User: The target is a PepSY domain-containing protein from Thomasclavelia: MKKILLITVVTSLIGVTGCSNKTIAEDKAKKIALNDAEVSEANITFTIQGKDQNGYHYLFEDDNYTYEYEIDIHDGTIENKEILVKEFSPLNDYDKIISSDEAKTISLNYFNFTESDISNLNIELDNDSSNIYYNISFTKDKHHYSINVEAVNGIPTNAKTTKSS
The starting minibinder is: GLLNLVVTNGDQLNEVLKLSRVVRKVRQAKNQALEKAYYDWYRGRISKKQLDKAFAKIYKKADKKREAAEKVLYDYVAEIKAAA

The predicted pose of the binder on its target:
């Protein structure tokens, strides 16, 4: 799955314990944030931290992401987080995605057509949580053709032919 | 740049976080523009030449905005550190 190039997550916690006036140590809040982000402190290149009436705030960066956490001062609940990728890179998230020209060639070969045989070609890159597909459609001889081509391996699926109007 | 900052004043913390979010907003806008141009190319809507031109234009504009936002942030961080 390669759709997610920018990660922004807002988490609101409903849990109310109300059992303690104690605050957690700032070092504990920092560990909660690093553990949630799955980041080793050795890889952090930049930090800003502090506490206000809303909680502990911890902002940090590694090579790939910027992280911001707001953590409840009493129970360590993550009240807010934002994780953003620092630089867009197709190679980081969409490595080895075939081109639209390659997907077109695969789709034409599937139906045993040449590019000169068809009209109204449409190619749309479609994302989901697991896979990326090219949705390809075109017309030939009063029939509408559609097919999905899996964008990493070029595997054609879900081919359909219908009579166009 | 590299910095480590522990902020003990609540108003200063709010301001430095606000300035940091401006920098991140510029980065996010850059990444969204790059992503759109990239998918336009993969969908066959633009040529590779058009993609390269779009990337160059986006990088130039976004890097200028990021540098301006970073200057404001880093000047404020320096002010906080000098007052400590």
């Amino acid at each position: 799955m390669k759709k997610i190039l920018l990660i922004t997550v807002v988490t609101s916690l409903i849990g109310v314990t109300g059992c303690s006036n104690k605050t957690i140590a700032e070092d504990k809040a920092k560990k909660i944030a690093l553990n949630d982000a799955e980041v080793s402190e050795a890889n952090i290149t930049f930090t800003i931290q502090g506490k206000d009436q809303n909680g502990y705030h911890y902002l940090f960066e590694d090579d790939n992401y910027t992280y911001e956490y707001e953590i409840d001062i009493h129970d360590g609940t993550i009240e807010n987080k934002e994780i953003l990728v620092k630089e867009f890179s197709p190679l980081n998230d969409y490595d080895k995605i075939i081109s639209s020209d390659e997907a077109k060639t695969i789709s034409l070969n599937y139906f045993n057509f040449t590019e000169s045989d068809i009209s109204n070609l449409n190619i749309e890159l479609d994302n989901d949580s697991s896979n990326i597909y090219y949705n390809i459609s075109f017309t030939k001889d009063k029939h509408h053709y559609s097919i999905n081509v899996e964008a990493v391996n070029g595997i054609p699926t879900n081919a359909k032919t219908t009579k166009s109007s | 740049g590299l910095l480590n900052l522990v902020v003990t004043n609540g108003d200063q913390l709010n301001e430095v976080l606000k300035l940091s979010r401006v920098v991140r907003k510029v980065r996010q806008a850059k990444n969204q523009a790059l992503e759109k141009a990239y998918y336009d190319w993969y969908r066959g809507r633009i040529s590779k030449k058009q993609l390269d031109k779009a990337f160059a234009k986006i990088y130039k504009k976004a890097d200028k905005k990021r540098e301006a936002a970073e200057k404001v942030l880093y000047d404020y961080v320096a002010e906080i550190k000098a007052a400590a």
Where do they meet?

Model: Mainly along the target's strands and a nearby loop. Binder Leu5 and Val7 form backbone hydrogen bonds along the target strand spanning Thr47 to Gln49. The binder's first helix crosses target Ile48, His57 and Leu59, passes the acidic Glu68 and Glu82, and reaches the loop around Phe88. All structures and outcomes here are computed, not measured.

User: What does Arg27Leu do in that helix?

Model: Predicted binding is about the same, so the start remains the running best. The salt bridge to target Glu61 disappears, and leucine only grazes target Thr66, Leu84 and Lys86, suggesting that this bridge is dispensable.

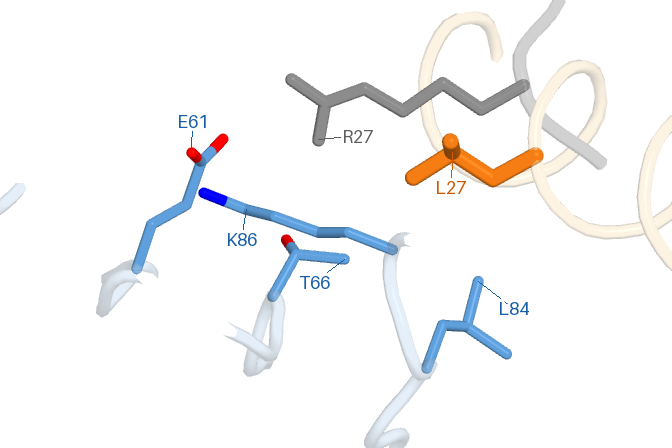
Arg27Leu near target Glu61, Thr66, Leu84 and Lys86, with the old side chain gray, the new one orange and target residues blue. Each close-up shows one of several predicted models, with close polar atoms joined by dashes; the discussion ignores those that don't recur across predictions.

User: What about Val7Leu in the strand with Lys25Arg in the helix?

Model: This mutant is predicted to bind better and becomes the running best. Binder position 7 keeps its backbone bond to target Gln49, while Arg25 forms a salt bridge to target Glu82 where lysine had no lasting contact. Binder Leu17 and Arg24 gain packing, though Leu3 and Asn4 lose their bonds to target Thr47. The new bridge may help, but neither mutation is tested alone.

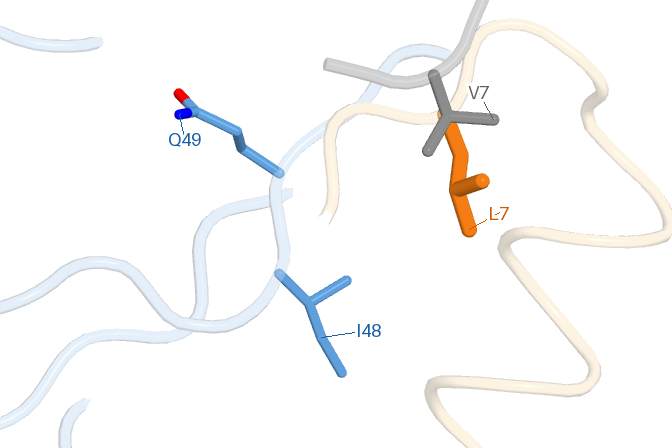
Val7Leu beside target Ile48 and Gln49.

User: And Asn31Val, further along the helix?

Model: It is a predicted loss, so Asn31 stays. Asparagine hydrogen-bonds to the backbone of target Val85 and Phe88. Valine rests against target Glu87 and Phe88 but has no polar side-chain atoms to make those bonds, which probably explains the loss.

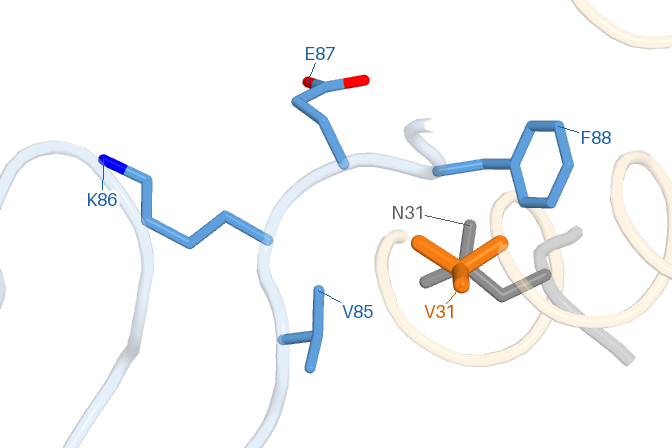
Asn31Val beside target Val85, Lys86, Glu87 and Phe88.

User: How does Lys30Arg fare next door?

Model: It brings a predicted gain and joins the running best. Arginine keeps the salt bridge to target Glu87 and adds a hydrogen bond to the backbone of target Lys86. Its broad guanidinium group seems able to serve both partners.

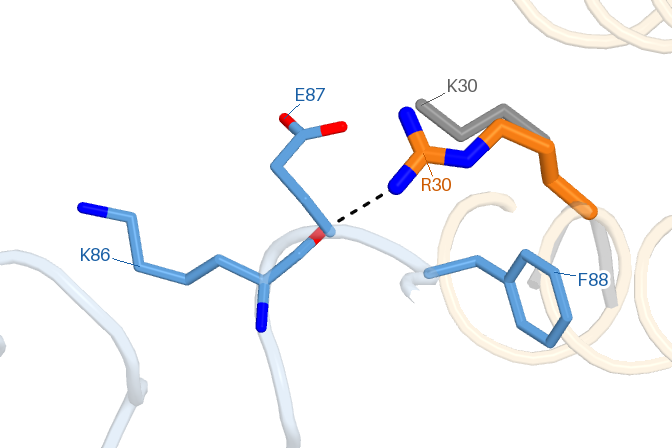
Lys30Arg with target Lys86, Glu87 and Phe88.

User: What happens with Arg24Gln and Arg27Phe together?

Model: The mutant is predicted to bind far worse, and neither mutation is kept. Gln24 still touches target Thr66 and Leu84 but loses the Glu68 salt bridge and the contact with Leu59. Phe27 gives up a hydrogen bond to target Thr66 and only brushes Lys86. The binder shifts, and its Arg25 parts from target Glu82. Since leucine at 27 is tolerated in the starting design, position 24 is the likelier cause, though phenylalanine's bulk may contribute.

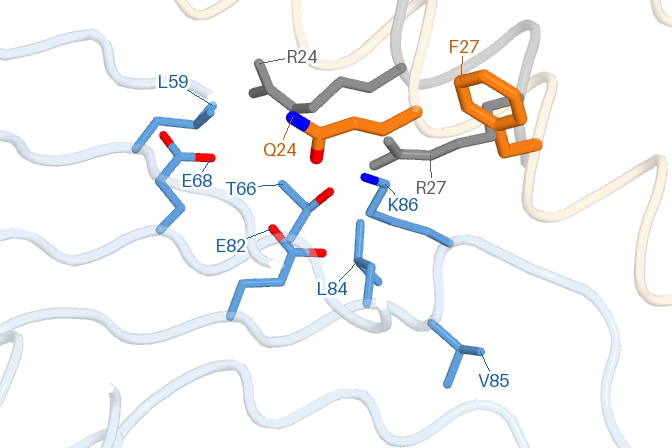
Arg24Gln and Arg27Phe among target Leu59, Thr66, Glu68, Glu82, Leu84 and Lys86.

User: Back in the strand, what does Leu5Phe do?

Model: Predicted binding is worse, so Leu5 remains. Leucine lies against target Ile48 and makes backbone bonds to Thr47 and Gln49. With phenylalanine, the binder moves and this position holds no stable contact. The ring may be too bulky for the strand pairing.

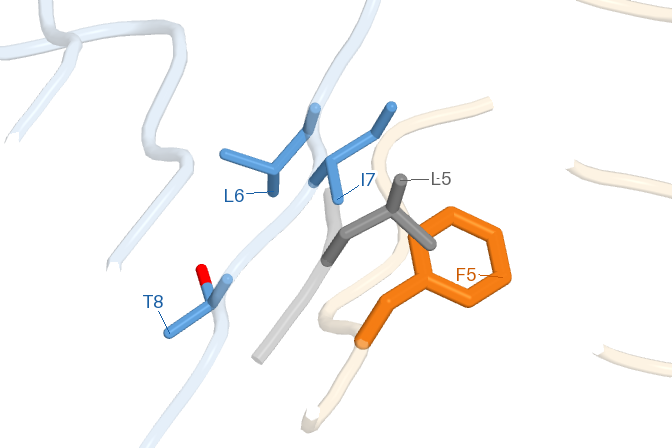
Leu5Phe, with the old binder overlaid on the new pose, near target Leu6, Ile7 and Thr8.

User: How about Val6Gly with Gly10Lys?

Model: The pair gives a predicted loss and is set aside. Gly6 retains little of valine's contact with target Gln49, while Lys10, early in the helix, settles against target Asp52. The binder repositions, and its Leu5 leaves target Ile48. Flexible glycine may loosen the strand, but the two effects cannot be separated.

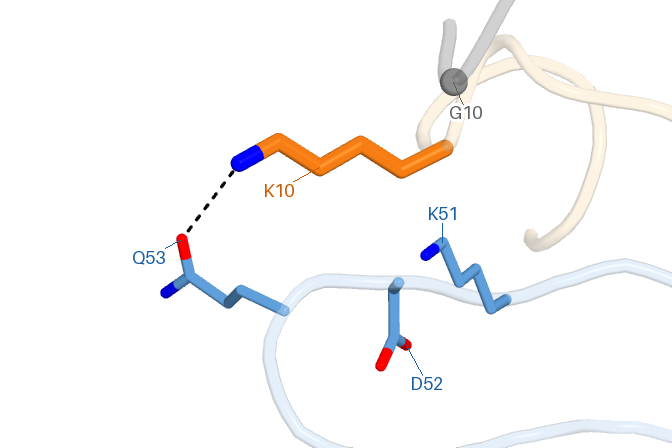
Gly10Lys beside target Lys51, Asp52 and Gln53.

User: And Leu7Phe with Thr8Phe, where the strand ends?

Model: This mutant is predicted to bind worse, leaving the running best unchanged. Phe7 spreads over target Glu26, Gln49, Gly50, Lys51 and Tyr56. Phe8, where threonine hardly made contact, meets target Ile48 and bonds to the backbone of Gln49 and Lys51. However, the binder shifts, and its Leu5 loses both its backbone bonds and its packing. The new contacts apparently do not make up for the original pairing.

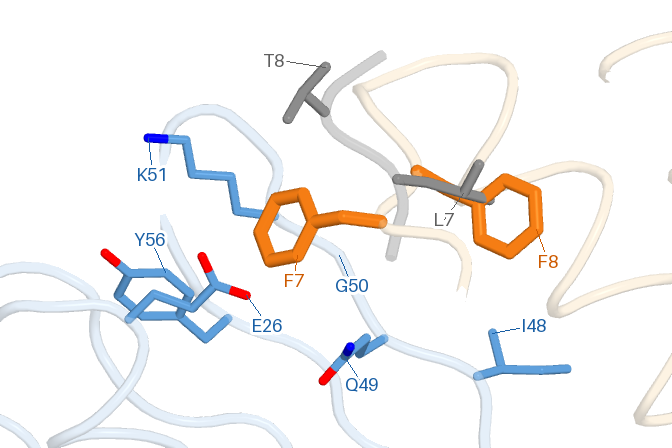
Leu7Phe and Thr8Phe with target Glu26, Ile48, Gln49, Gly50, Lys51 and Tyr56.

User: What do Trp41Tyr and Tyr42Arg do, late in the helix?

Model: They leave predicted binding essentially unchanged and are not carried forward. Neither original residue has a steady contact in the running best. Tyr41 has none either, and Arg42 merely skims target Tyr94.

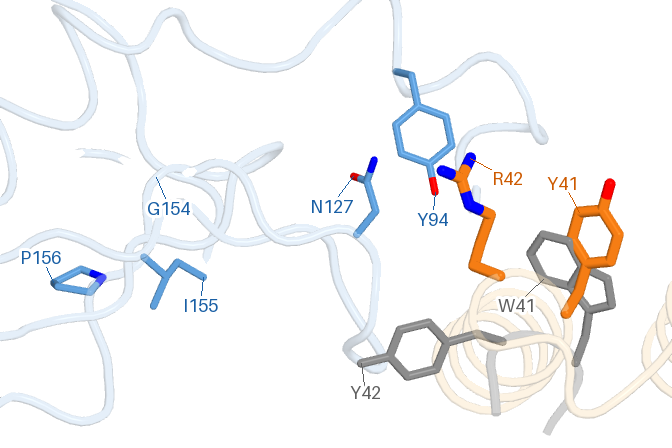
Trp41Tyr and Tyr42Arg, with target Tyr94, Asn127, Gly154, Ile155 and Pro156.

User: What about Leu17Thr?

Model: A predicted loss follows, so Leu17 stays. Leucine reaches from the helix to target His57 and Leu59, which threonine scarcely touches. The shorter, more polar side chain probably covers this patch less well.

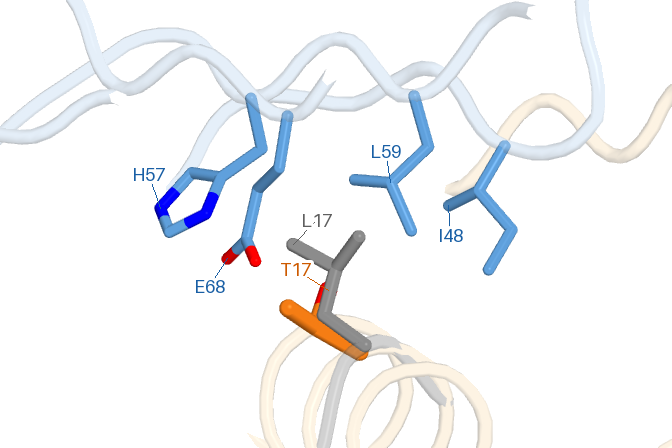
Leu17Thr facing target Ile48, His57, Leu59 and Glu68.

User: And Arg24Leu combined with Arg30Lys?

Model: The combination is predicted to bind worse, and both arginines stay. Leu24 keeps contact with target Thr66 and Leu84 but loses Leu59 and the Glu68 salt bridge. Lys30 still pairs with target Glu87 but drops the Lys86 backbone bond. That reverses an earlier predicted gain, so position 24 cannot take all the blame.

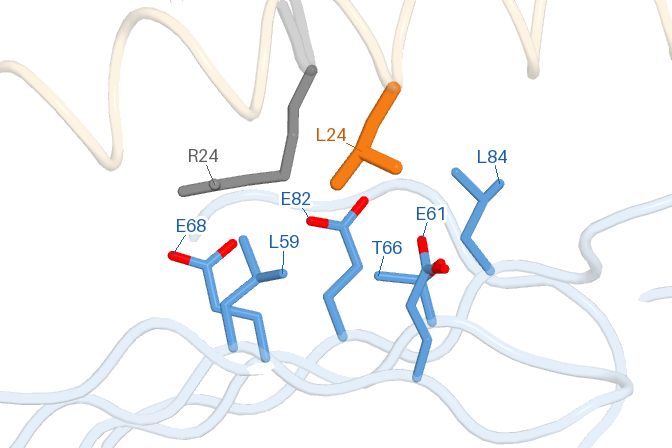
Arg24Leu among target Leu59, Glu61, Thr66, Glu68, Glu82 and Leu84.

User: What does Arg43Lys do?

Model: It is predicted to bind better, making this mutant the running best. Arginine has no persistent contact at this end of the helix, and lysine only brushes target Tyr94 and Asp95. Binder Leu5 also loses its packing against target Ile48. These contacts do not explain the gain.

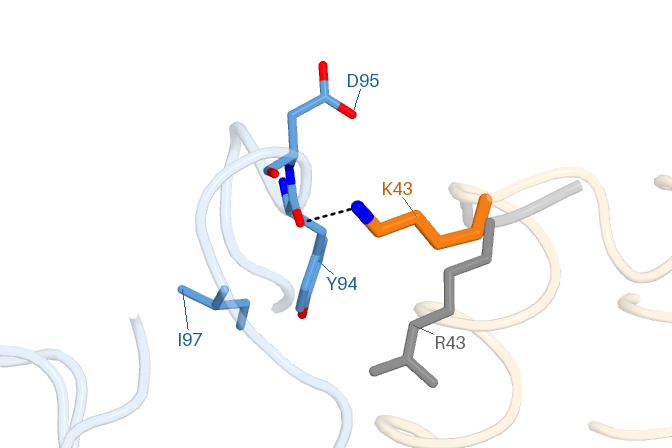
Arg43Lys near target Tyr94, Asp95 and Ile97.

User: How do Leu3Lys in the opening loop and Tyr39Val in the helix fare?

Model: Together they yield a predicted gain, and both enter the running best. Lys3 makes only glancing contact where leucine lay against target Thr47 and Ile48, and Val39 touches target Tyr94 as tyrosine did. Binder Leu2 and Leu5 now meet target Ile48, and binder Asn4 forms a backbone bond with target Phe46. A better-seated loop is plausible, but neither mutation is isolated.

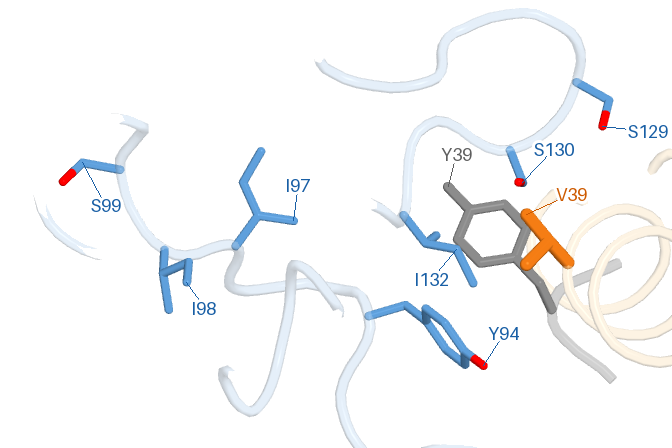
Tyr39Val with target Tyr94, Ile97, Ser130 and neighbouring residues.

User: What happens with Val16Lys in the helix?

Model: Predicted binding worsens, so Val16 is retained. Lysine still touches target Ile48, but binder Leu2 loses that contact, and binder Asn4 and Leu5 lose backbone bonds to target Phe46 and Thr47. A long, charged side chain may unsettle this hydrophobic cluster.

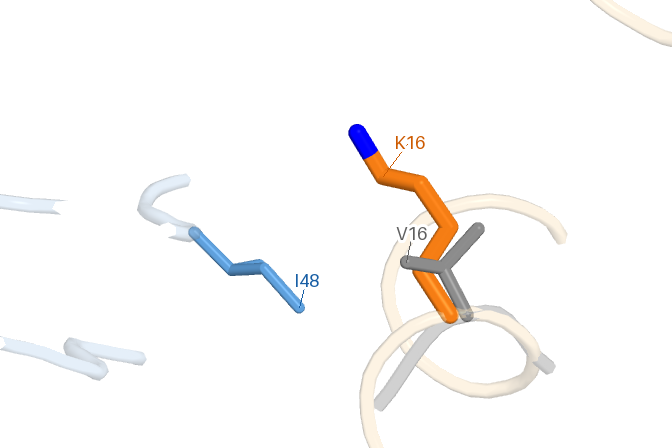
Val16Lys beside target Ile48.

User: And Val6Phe?

Model: There is no appreciable change in predicted binding, and Val6 stays. Either side chain leans on target Gln49, so the larger ring seems tolerated without adding much.

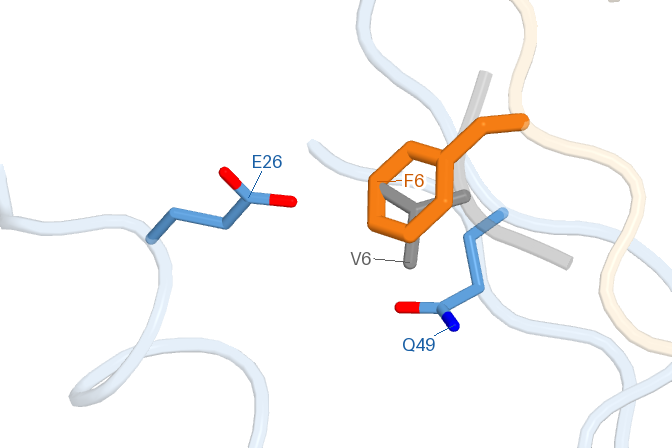
Val6Phe with target Glu26 and Gln49.

User: Which design is best overall?

Model: The one carrying Leu3Lys, Val7Leu, Lys25Arg, Lys30Arg, Tyr39Val and Arg43Lys. It is predicted to bind far better than the start, with a confidently modelled interface.
Its sequence is: GLKNLVLTNGDQLNEVLKLSRVVRRVRQARNQALEKAYVDWYKGRISKKQLDKAFAKIYKKADKKREAAEKVLYDYVAEIKAAA

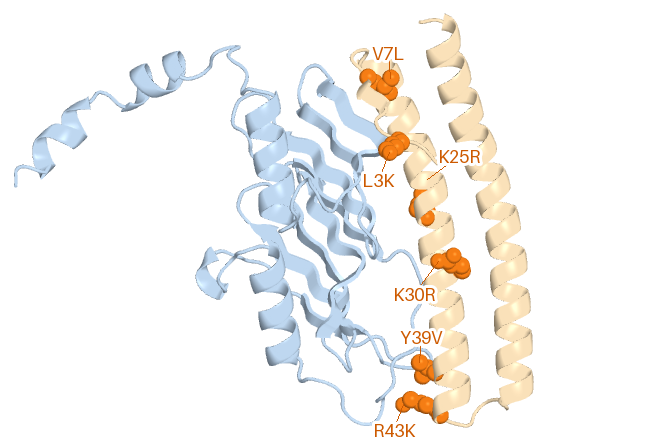
The final complex, with the target pale blue, the binder pale orange and side chains that differ from the start as orange spheres.

User: What does this target want from a binder?

Model: The predictions favor a short strand paired with target Thr47 and Gln49, with leucine at binder position 5. Aliphatic side chains at binder 2, 5, 16 and 17 surround target Ile48, while binder Leu13 and Leu17 cover target His57.

Along the helix, they favor arginine at 24 for target Glu68 and Glu82, supported by binder Arg21. The target loop from Val85 to Phe88 suits side chains that hydrogen-bond to its backbone, namely binder Arg30 and Asn31, with binder Leu34, Tyr38 and Phe55 against its Phe88 ring. Lysine is favored at 43 for unclear reasons, and positions 6, 27, 41 and 42 tolerate some change.

The predictions argue against phenylalanine at 5, lysine at 16, threonine at 17 and valine at 31. On evidence from paired mutations only, they also disfavor a neutral residue at 24, glycine at 6 with lysine at 10, and phenylalanines at both 7 and 8.